# Changing a nanobody against LCL3, one residue at a time

The target is LCL3 from Enterospora canceri, and the sequence shown may be a single domain of the protein.

Target sequence: MFMSSIGLVTKVIDGDTIRVKFYKDQTNLKGLTDEIKIRFAGMDTPELNETNGKEPERWAYDAKNFVEKIIGNTNVKVEFLGIDRFNRDIGIIHLINGTDLNQLLIEGGYAKIYKGNNQQYGRKLAEYQEAENRARMKRLRLWQ

Starting nanobody: EVQLVESGGGLVQAGGSLRLSCVASGITISDSFLAWYRQPPGNERDWVATIYGDTIFYADSVKGRFTVSRDNAKNTLYLQMNSLEPEDTATYYCWDIDNQIWGQGTLVTVSS

Structure prediction before any mutation:
Amino acid sequence: MFMSSIGLVTKVIDGDTIRVKFYKDQTNLKGLTDEIKIRFAGMDTPELNETNGKEPERWAYDAKNFVEKIIGNTNVKVEFLGIDRFNRDIGIIHLINGTDLNQLLIEGGYAKIYKGNNQQYGRKLAEYQEAENRARMKRLRLWQ
Amino acid sequence: EVQLVESGGGLVQAGGSLRLSCVASGITISDSFLAWYRQPPGNERDWVATIYGDTIFYADSVKGRFTVSRDNAKNTLYLQMNSLEPEDTATYYCWDIDNQIWGQGTLVTVSS
Repeated sequence: MFMSSIGLVTKVIDGDTIRVKFYKDQTNLKGLTDEIKIRFAGMDTPELNETNGKEPERWAYDAKNFVEKIIGNTNVKVEFLGIDRFNRDIGIIHLINGTDLNQLLIEGGYAKIYKGNNQQYGRKLAEYQEAENRARMKRLRLWQ
Repeated sequence: EVQLVESGGGLVQAGGSLRLSCVASGITISDSFLAWYRQPPGNERDWVATIYGDTIFYADSVKGRFTVSRDNAKNTLYLQMNSLEPEDTATYYCWDIDNQIWGQGTLVTVSS
């Protein structure tokens, strides 16, 4: 059973992490919670390295900018998949129209599938694998 | 300047088929994040499908009946609509999600 909630994206931290305030009234989209940090399920994007003194990894800002353009300051539906070993909320980010943003990042070569934990994909492992294969065959971004 | 121009709408009997076209300029279709929407008479715009790369998402109401495709050489997005029903009557729009640009729409009327 997967729980989903609609919330307002208040910050895009990087290509696979955002901050969201959820609506207390899901029917009327009213009343916002405190911010919750959501880690995108099943994938990794390159590290920005903004706080550790290293150079940004190639494509890190491109991934962040892709996410920012699509969902920055907009409503999204987060499908929660649980909490990881670092106590982060893990989710699949759906646009209100039903589009799976996690899958788009993989299709575009901005993200690679996170290996070794099938439970982090919900029902989407096959779709994510096909998207990753296409990105790799096309030599997109991370696959150059 | 981004422009999207839809065509291919018309009157069709229930059970029939139509193919809609969306010709783009100012963007490259193969690199674009695009959607089809429709607006039934007197109603809000409803999402129909989204395409990015070779990943396509469909609304449940059109799955199995509608197919999105593109011709990169013509910079054109298509919506093949099969098994049309009267509730598919609407003005159909293509939408560039990145640039927030709508086409002018093309009317599809499905008669019983």

The site on LCL3 combines helical residues, including Phe66, Lys69, Ile70, Gln103, Leu104, Glu107, Arg134 and Lys138, with a loop stretch from Asn97 to Asp100. The nanobody meets it with all three CDR loops and part of its framework. Numbering is sequential along each chain and follows no antibody scheme.

All structures and effects on binding here come from computer prediction, not laboratory measurement. Each variant makes one change to the running best, initially the starting nanobody, and is compared with it.

## Alanine in place of Thr50

Problem: Good or bad for binding: alanine in place of the nanobody's Thr50?

Solution: Bad, by a wide predicted margin. Thr50, in CDR2, hydrogen-bonds to the target's Thr99, and the alanine variant cannot be placed reliably on LCL3. Alanine has no hydroxyl, so that bond may be an important anchor. Threonine stays.

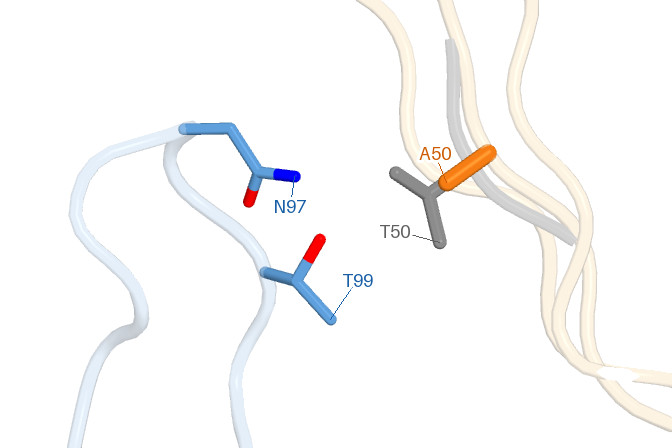
Alanine in place of Thr50, overlaid on the earlier pose near target Asn97 and Thr99, with the old side chain gray, the new one orange and target residues blue. In every panel, a dashed line is a polar contact in that particular model; a bond that most other predictions lack is treated as absent in the text.

## Leucine in place of Ile29

Problem: Is binding better with leucine in place of the nanobody's Ile29, or not?

Solution: Not better; it is predicted to be about the same. Neither side chain keeps up a contact with LCL3 from this CDR1 position, so exchanging two similar hydrophobic residues probably matters little. Isoleucine stays.

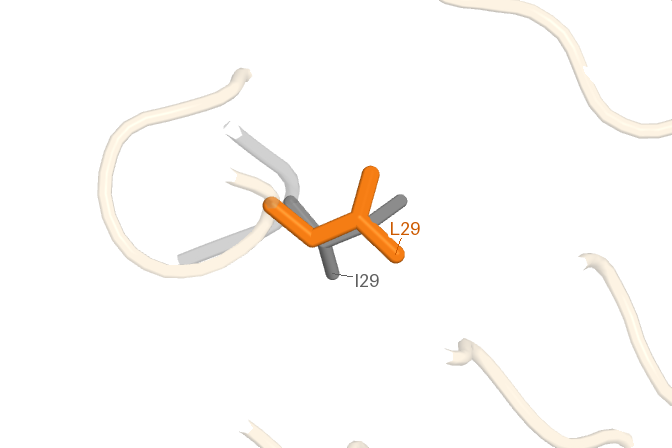
Leucine in place of Ile29, with no target residue near enough to draw.

## Leucine in place of Phe57

Problem: With leucine in place of the nanobody's Phe57, in which direction does binding move?

Solution: Downward: predicted binding deteriorates sharply. The CDR2 phenylalanine lies against the target's Thr99, Asp100 and Gln103, whereas the leucine variant has no dependable position on the target. A broad, flat ring probably covers this surface in a way that a smaller, branched chain cannot. Phenylalanine stays.

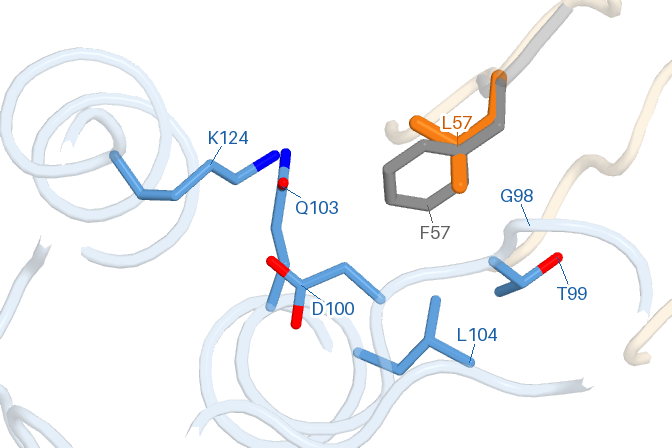
Leucine in place of Phe57, overlaid on the earlier pose near target Thr99, Asp100 and Gln103.

## Arginine in place of Phe33

Problem: How does arginine in place of the nanobody's Phe33 affect the thermodynamic favorability of binding?

Solution: It goes down steeply in the prediction. Phe33, in CDR1, rests on the target's Ile70 and Leu104, and with arginine the binding arrangement becomes uncertain. Burying a charge against two hydrocarbon side chains is costly, which is the likely cause. The change is dropped.

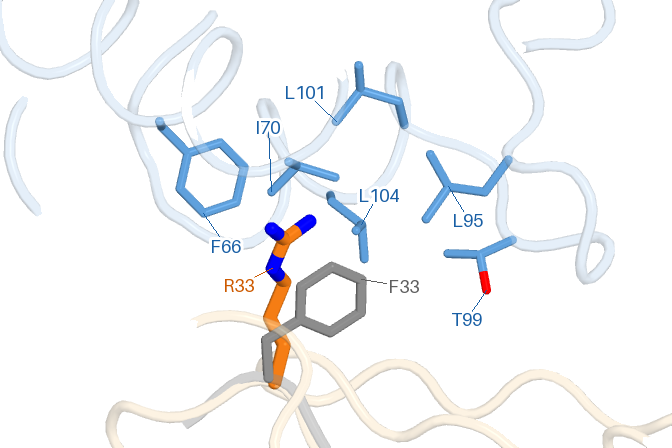
Arginine in place of Phe33, overlaid on the earlier pose near target Phe66, Ile70 and Leu104.

## Serine in place of Thr55

Problem: Is serine in place of the nanobody's Thr55 good or bad for binding?

Solution: Good, according to the prediction. This CDR2 threonine sits against the target's Gln103 and Glu107 and hydrogen-bonds to Glu107 and Arg134. Serine keeps all of this and adds a hydrogen bond to Gln103.

Elsewhere, the nanobody's Phe57 reaches target Leu104, and its Asp98 forms a salt bridge with target Lys69. Shedding a methyl group while keeping the hydroxyl may let the loop settle closer. This variant becomes the running best.

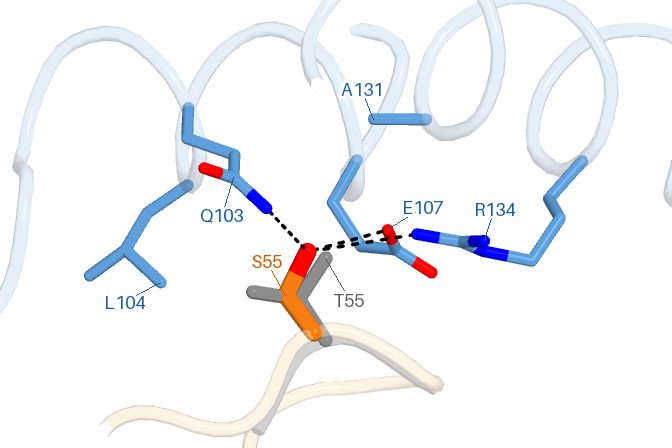
Serine in place of Thr55, with target Gln103, Glu107 and Arg134.

## Lysine in place of Gln100

Problem: Does lysine in place of the nanobody's Gln100 make binding better, or not?

Solution: Not better; modelled binding is essentially unchanged. Neither residue at this CDR3 position has a lasting contact with LCL3, so the added positive charge apparently finds no partner. Glutamine stays.

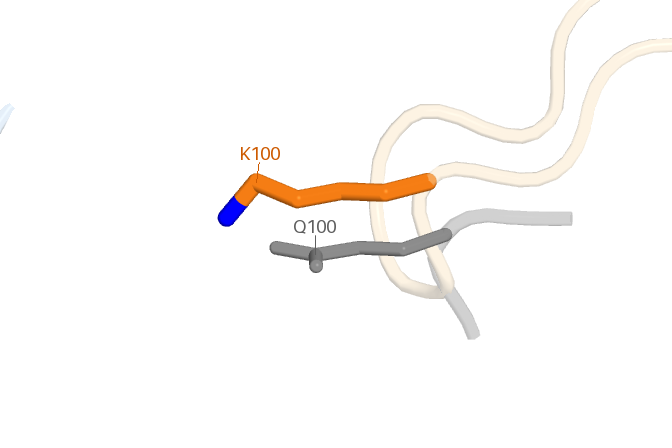
Lysine in place of Gln100, with no target residue within drawing range.

## Histidine in place of Tyr52

Problem: Which way does binding shift with histidine in place of the nanobody's Tyr52?

Solution: Downward, and the predicted fall is large. From CDR2, Tyr52 spans the target's Phe66, Leu104, Glu107 and Gly108. The histidine variant finds no convincing fit, perhaps because its smaller, more polar ring covers this largely nonpolar patch poorly. Tyrosine stays.

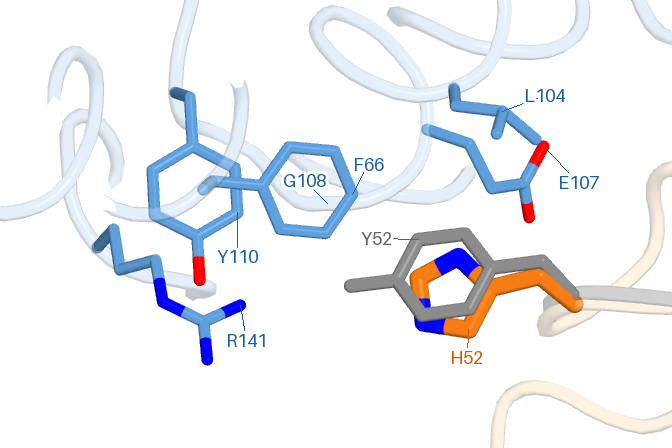
Histidine in place of Tyr52, overlaid on the earlier pose near target Phe66, Leu104, Glu107 and Gly108.

## Methionine in place of Tyr52

Problem: What does methionine in place of the nanobody's Tyr52 do to the thermodynamic favorability of binding?

Solution: It is computed to go far down. Tyrosine's contacts around the target's Phe66 and Leu104 give way to an unreliable placement. Methionine is hydrophobic but slender and flexible, so together with histidine it suggests that the patch needs a large ring. The change is dropped.

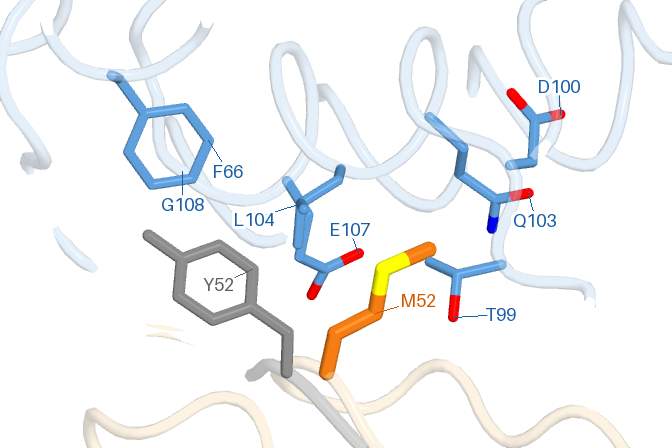
Methionine in place of Tyr52, with target Phe66, Leu104, Glu107 and Gly108.

## Tyrosine in place of Phe57

Problem: Good or bad for binding: tyrosine in place of the nanobody's Phe57?

Solution: Bad; predicted binding is far worse. In the running best, Phe57 touches the target's Thr99, Asp100, Gln103 and Leu104, yet one added hydroxyl leaves the complex ill defined. The hydroxyl may lack room or a hydrogen-bond partner. Since leucine also fares badly, the site seems tailored to phenylalanine, which stays.

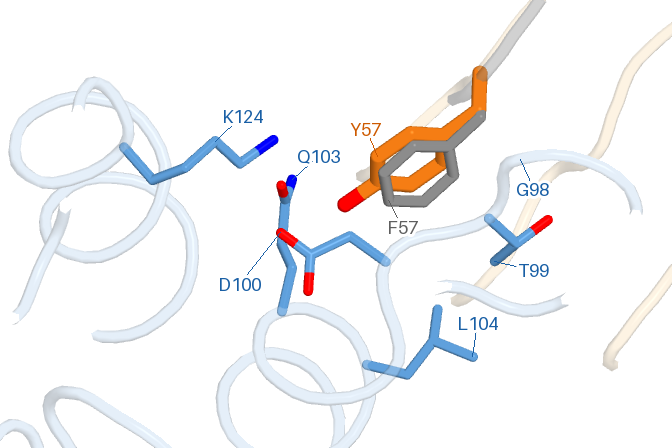
Tyrosine in place of Phe57, overlaid on the earlier pose near target Thr99, Asp100, Gln103 and Leu104.

## Leucine in place of Ser55

Problem: Is binding better with leucine in place of the nanobody's Ser55, or not?

Solution: No, it is predicted to be much worse. Serine hydrogen-bonds to the target's Gln103, Glu107 and Arg134, while the leucine variant settles into no clear position. Its side chain cannot make those bonds and probably crowds a polar spot. Serine stays.

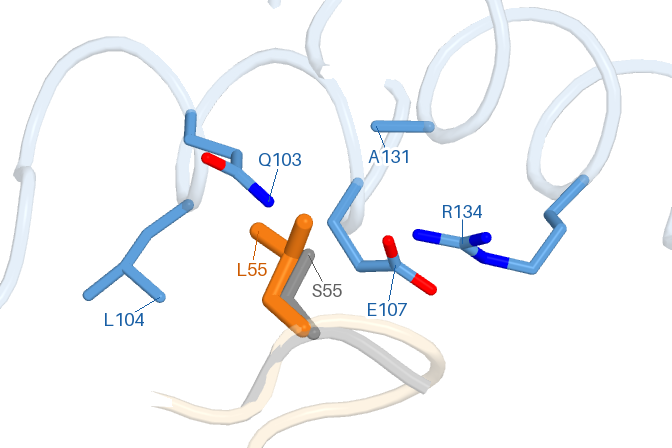
Leucine in place of Ser55, overlaid on the earlier pose near target Gln103, Glu107 and Arg134.

## Asparagine in place of Asp98

Problem: For the variant with asparagine in place of the nanobody's Asp98, what is the direction of any change in binding?

Solution: Downward: computed binding deteriorates greatly. The CDR3 aspartate forms a salt bridge with the target's Lys69, which asparagine only grazes. The two side chains are nearly the same shape, so the lost negative charge is the likely reason. Aspartate stays.

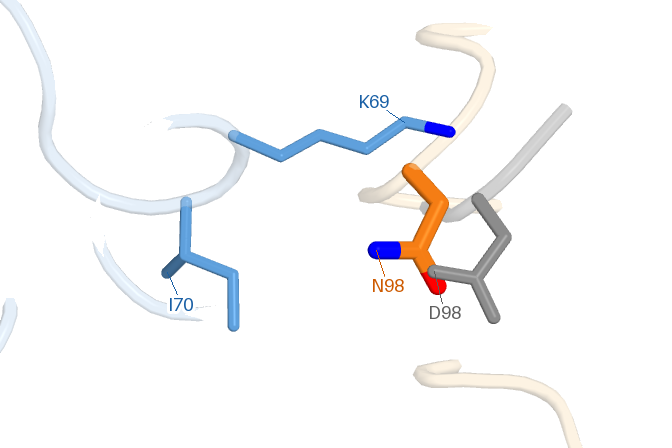
Asparagine in place of Asp98, with target Lys69 and Ile70.

## Arginine in place of Ser55

Problem: How is the thermodynamic favorability of binding affected by arginine in place of the nanobody's Ser55?

Solution: It drops heavily in the prediction. Serine's hydrogen bonds to the target's Gln103, Glu107 and Arg134 are replaced by no trustworthy arrangement. Arginine could in principle pair with Glu107, but it is long and brings positive charge near Arg134. The results for threonine, leucine and arginine all fit a shortage of space. Serine stays.

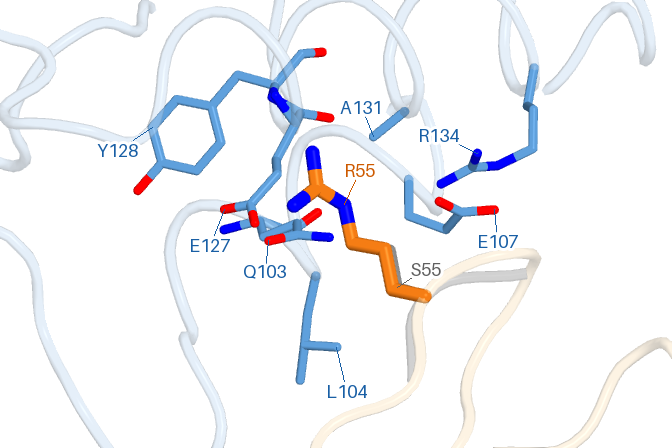
Arginine in place of Ser55, overlaid on the earlier pose near target Gln103, Glu107 and Arg134.

## Leucine in place of Gly53

Problem: Is leucine in place of the nanobody's Gly53 good or bad for binding?

Solution: Good: predicted binding improves. This CDR2 glycine only brushes the target's Glu107 and Lys138, whereas leucine presses against Glu107. Even glutamate has a hydrocarbon stem that a nonpolar neighbor can cover. The nanobody's Ser55 loses its hydrogen bond to target Arg134, but the new contact seems to outweigh that. The running best now carries Leu53 and Ser55.

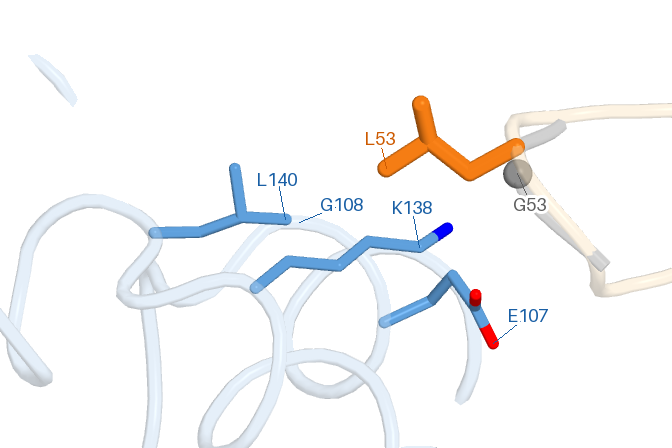
Leucine in place of Gly53, with target Glu107, Gly108, Lys138 and Leu140.

## Aspartate in place of Tyr52

Problem: Does aspartate in place of the nanobody's Tyr52 improve binding, or not?

Solution: It does not; modelled binding is far worse. The ring that covers the target's Phe66, Leu104, Glu107 and Gly108 is gone, and the variant cannot be positioned with any certainty. Like histidine and methionine, aspartate probably leaves the patch underfilled, and Glu107 may also repel its charge. Tyrosine stays.

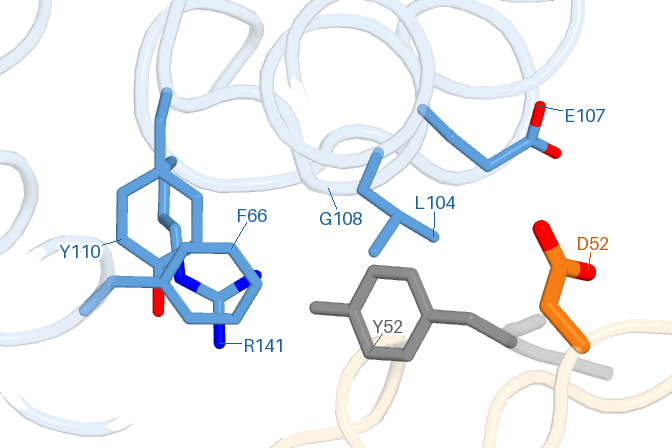
Aspartate in place of Tyr52, with target Phe66, Leu104, Glu107 and Gly108.

## Leucine in place of Phe33

Problem: In which direction does leucine in place of the nanobody's Phe33 move binding?

Solution: Upward: binding is predicted to improve. In the running best, Phe33 meets the target's Ile70, Thr99 and Leu104, and leucine keeps Ile70 and Leu104. An unfavorable approach between the nanobody's Arg70 and the target's Lys138, both positive, also disappears.

The contacts at position 33 do not themselves explain the gain, though a compact nonpolar chain may fit more comfortably. Leu33 joins Leu53 and Ser55 in the running best.

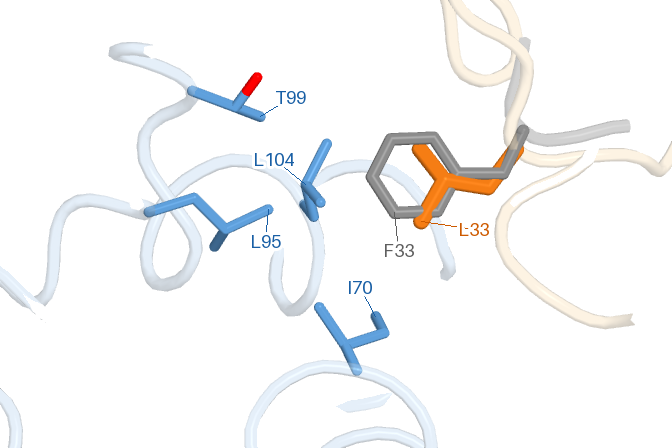
Leucine in place of Phe33, with target Ile70, Thr99 and Leu104.

## Tyrosine in place of Leu33

Problem: What happens to the thermodynamic favorability of binding with tyrosine in place of the nanobody's Leu33?

Solution: It is predicted to go down. Tyrosine touches the target's Ile70 and Leu104 just as leucine does, but the nanobody's Thr50 no longer nestles against target Thr99. The bulkier, more polar ring may disturb the neighboring fit, consistent with the results for phenylalanine and arginine. Leucine stays.

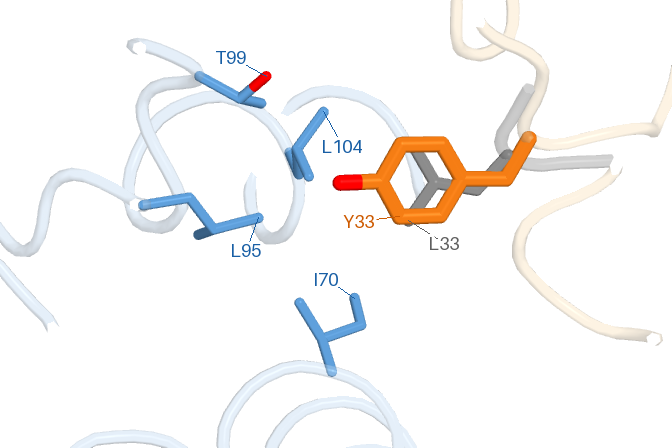
Tyrosine in place of Leu33, with target Ile70, Thr99 and Leu104.

## The resulting nanobody

The best design overall has leucine in place of Phe33, leucine in place of Gly53 and serine in place of Thr55. It is predicted to bind far better than the starting nanobody, with a confidently modelled interface.

Final sequence: EVQLVESGGGLVQAGGSLRLSCVASGITISDSLLAWYRQPPGNERDWVATIYLDSIFYADSVKGRFTVSRDNAKNTLYLQMNSLEPEDTATYYCWDIDNQIWGQGTLVTVSS

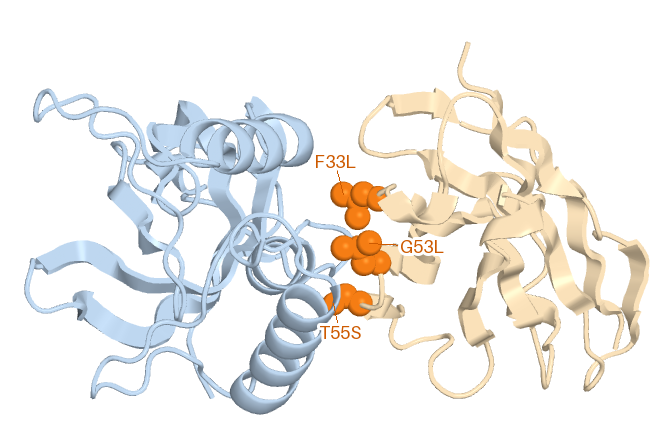
The whole final complex, with LCL3 pale blue, the nanobody pale orange and the side chains that differ from the start as orange spheres.

## What LCL3 wants from a binder

The predictions favor an interface built around CDR2. It needs Tyr52 over the target's Phe66 and Leu104, Phe57 along target Thr99 to Leu104, and Thr50 hydrogen-bonding to target Thr99. Position 55 does best with a small hydroxyl side chain facing target Gln103 and Glu107, while position 53 has room for leucine against Glu107.

Outside CDR2, they favor a compact hydrophobic residue at 33, facing target Ile70 and Leu104. They also favor aspartate at 98 beside target Lys69, although the final model shows that pair touching without a clear salt bridge.

Other contacts are present but untested. The nanobody's Asp54 forms a salt bridge with target Lys138 and a backbone hydrogen bond to Glu107, despite sharing that glutamate's charge. Framework residues Tyr37 and Trp47 meet the target's loop at Asn97.

On the nanobody, the predictions argue against replacing the rings at 52 and 57, removing the hydroxyl at 50, putting bulk at 55, neutralizing 98, or placing a charge or large polar ring at 33. The changes tried at 29 and 100, which make no sustained contact with LCL3, leave predicted binding much as it is.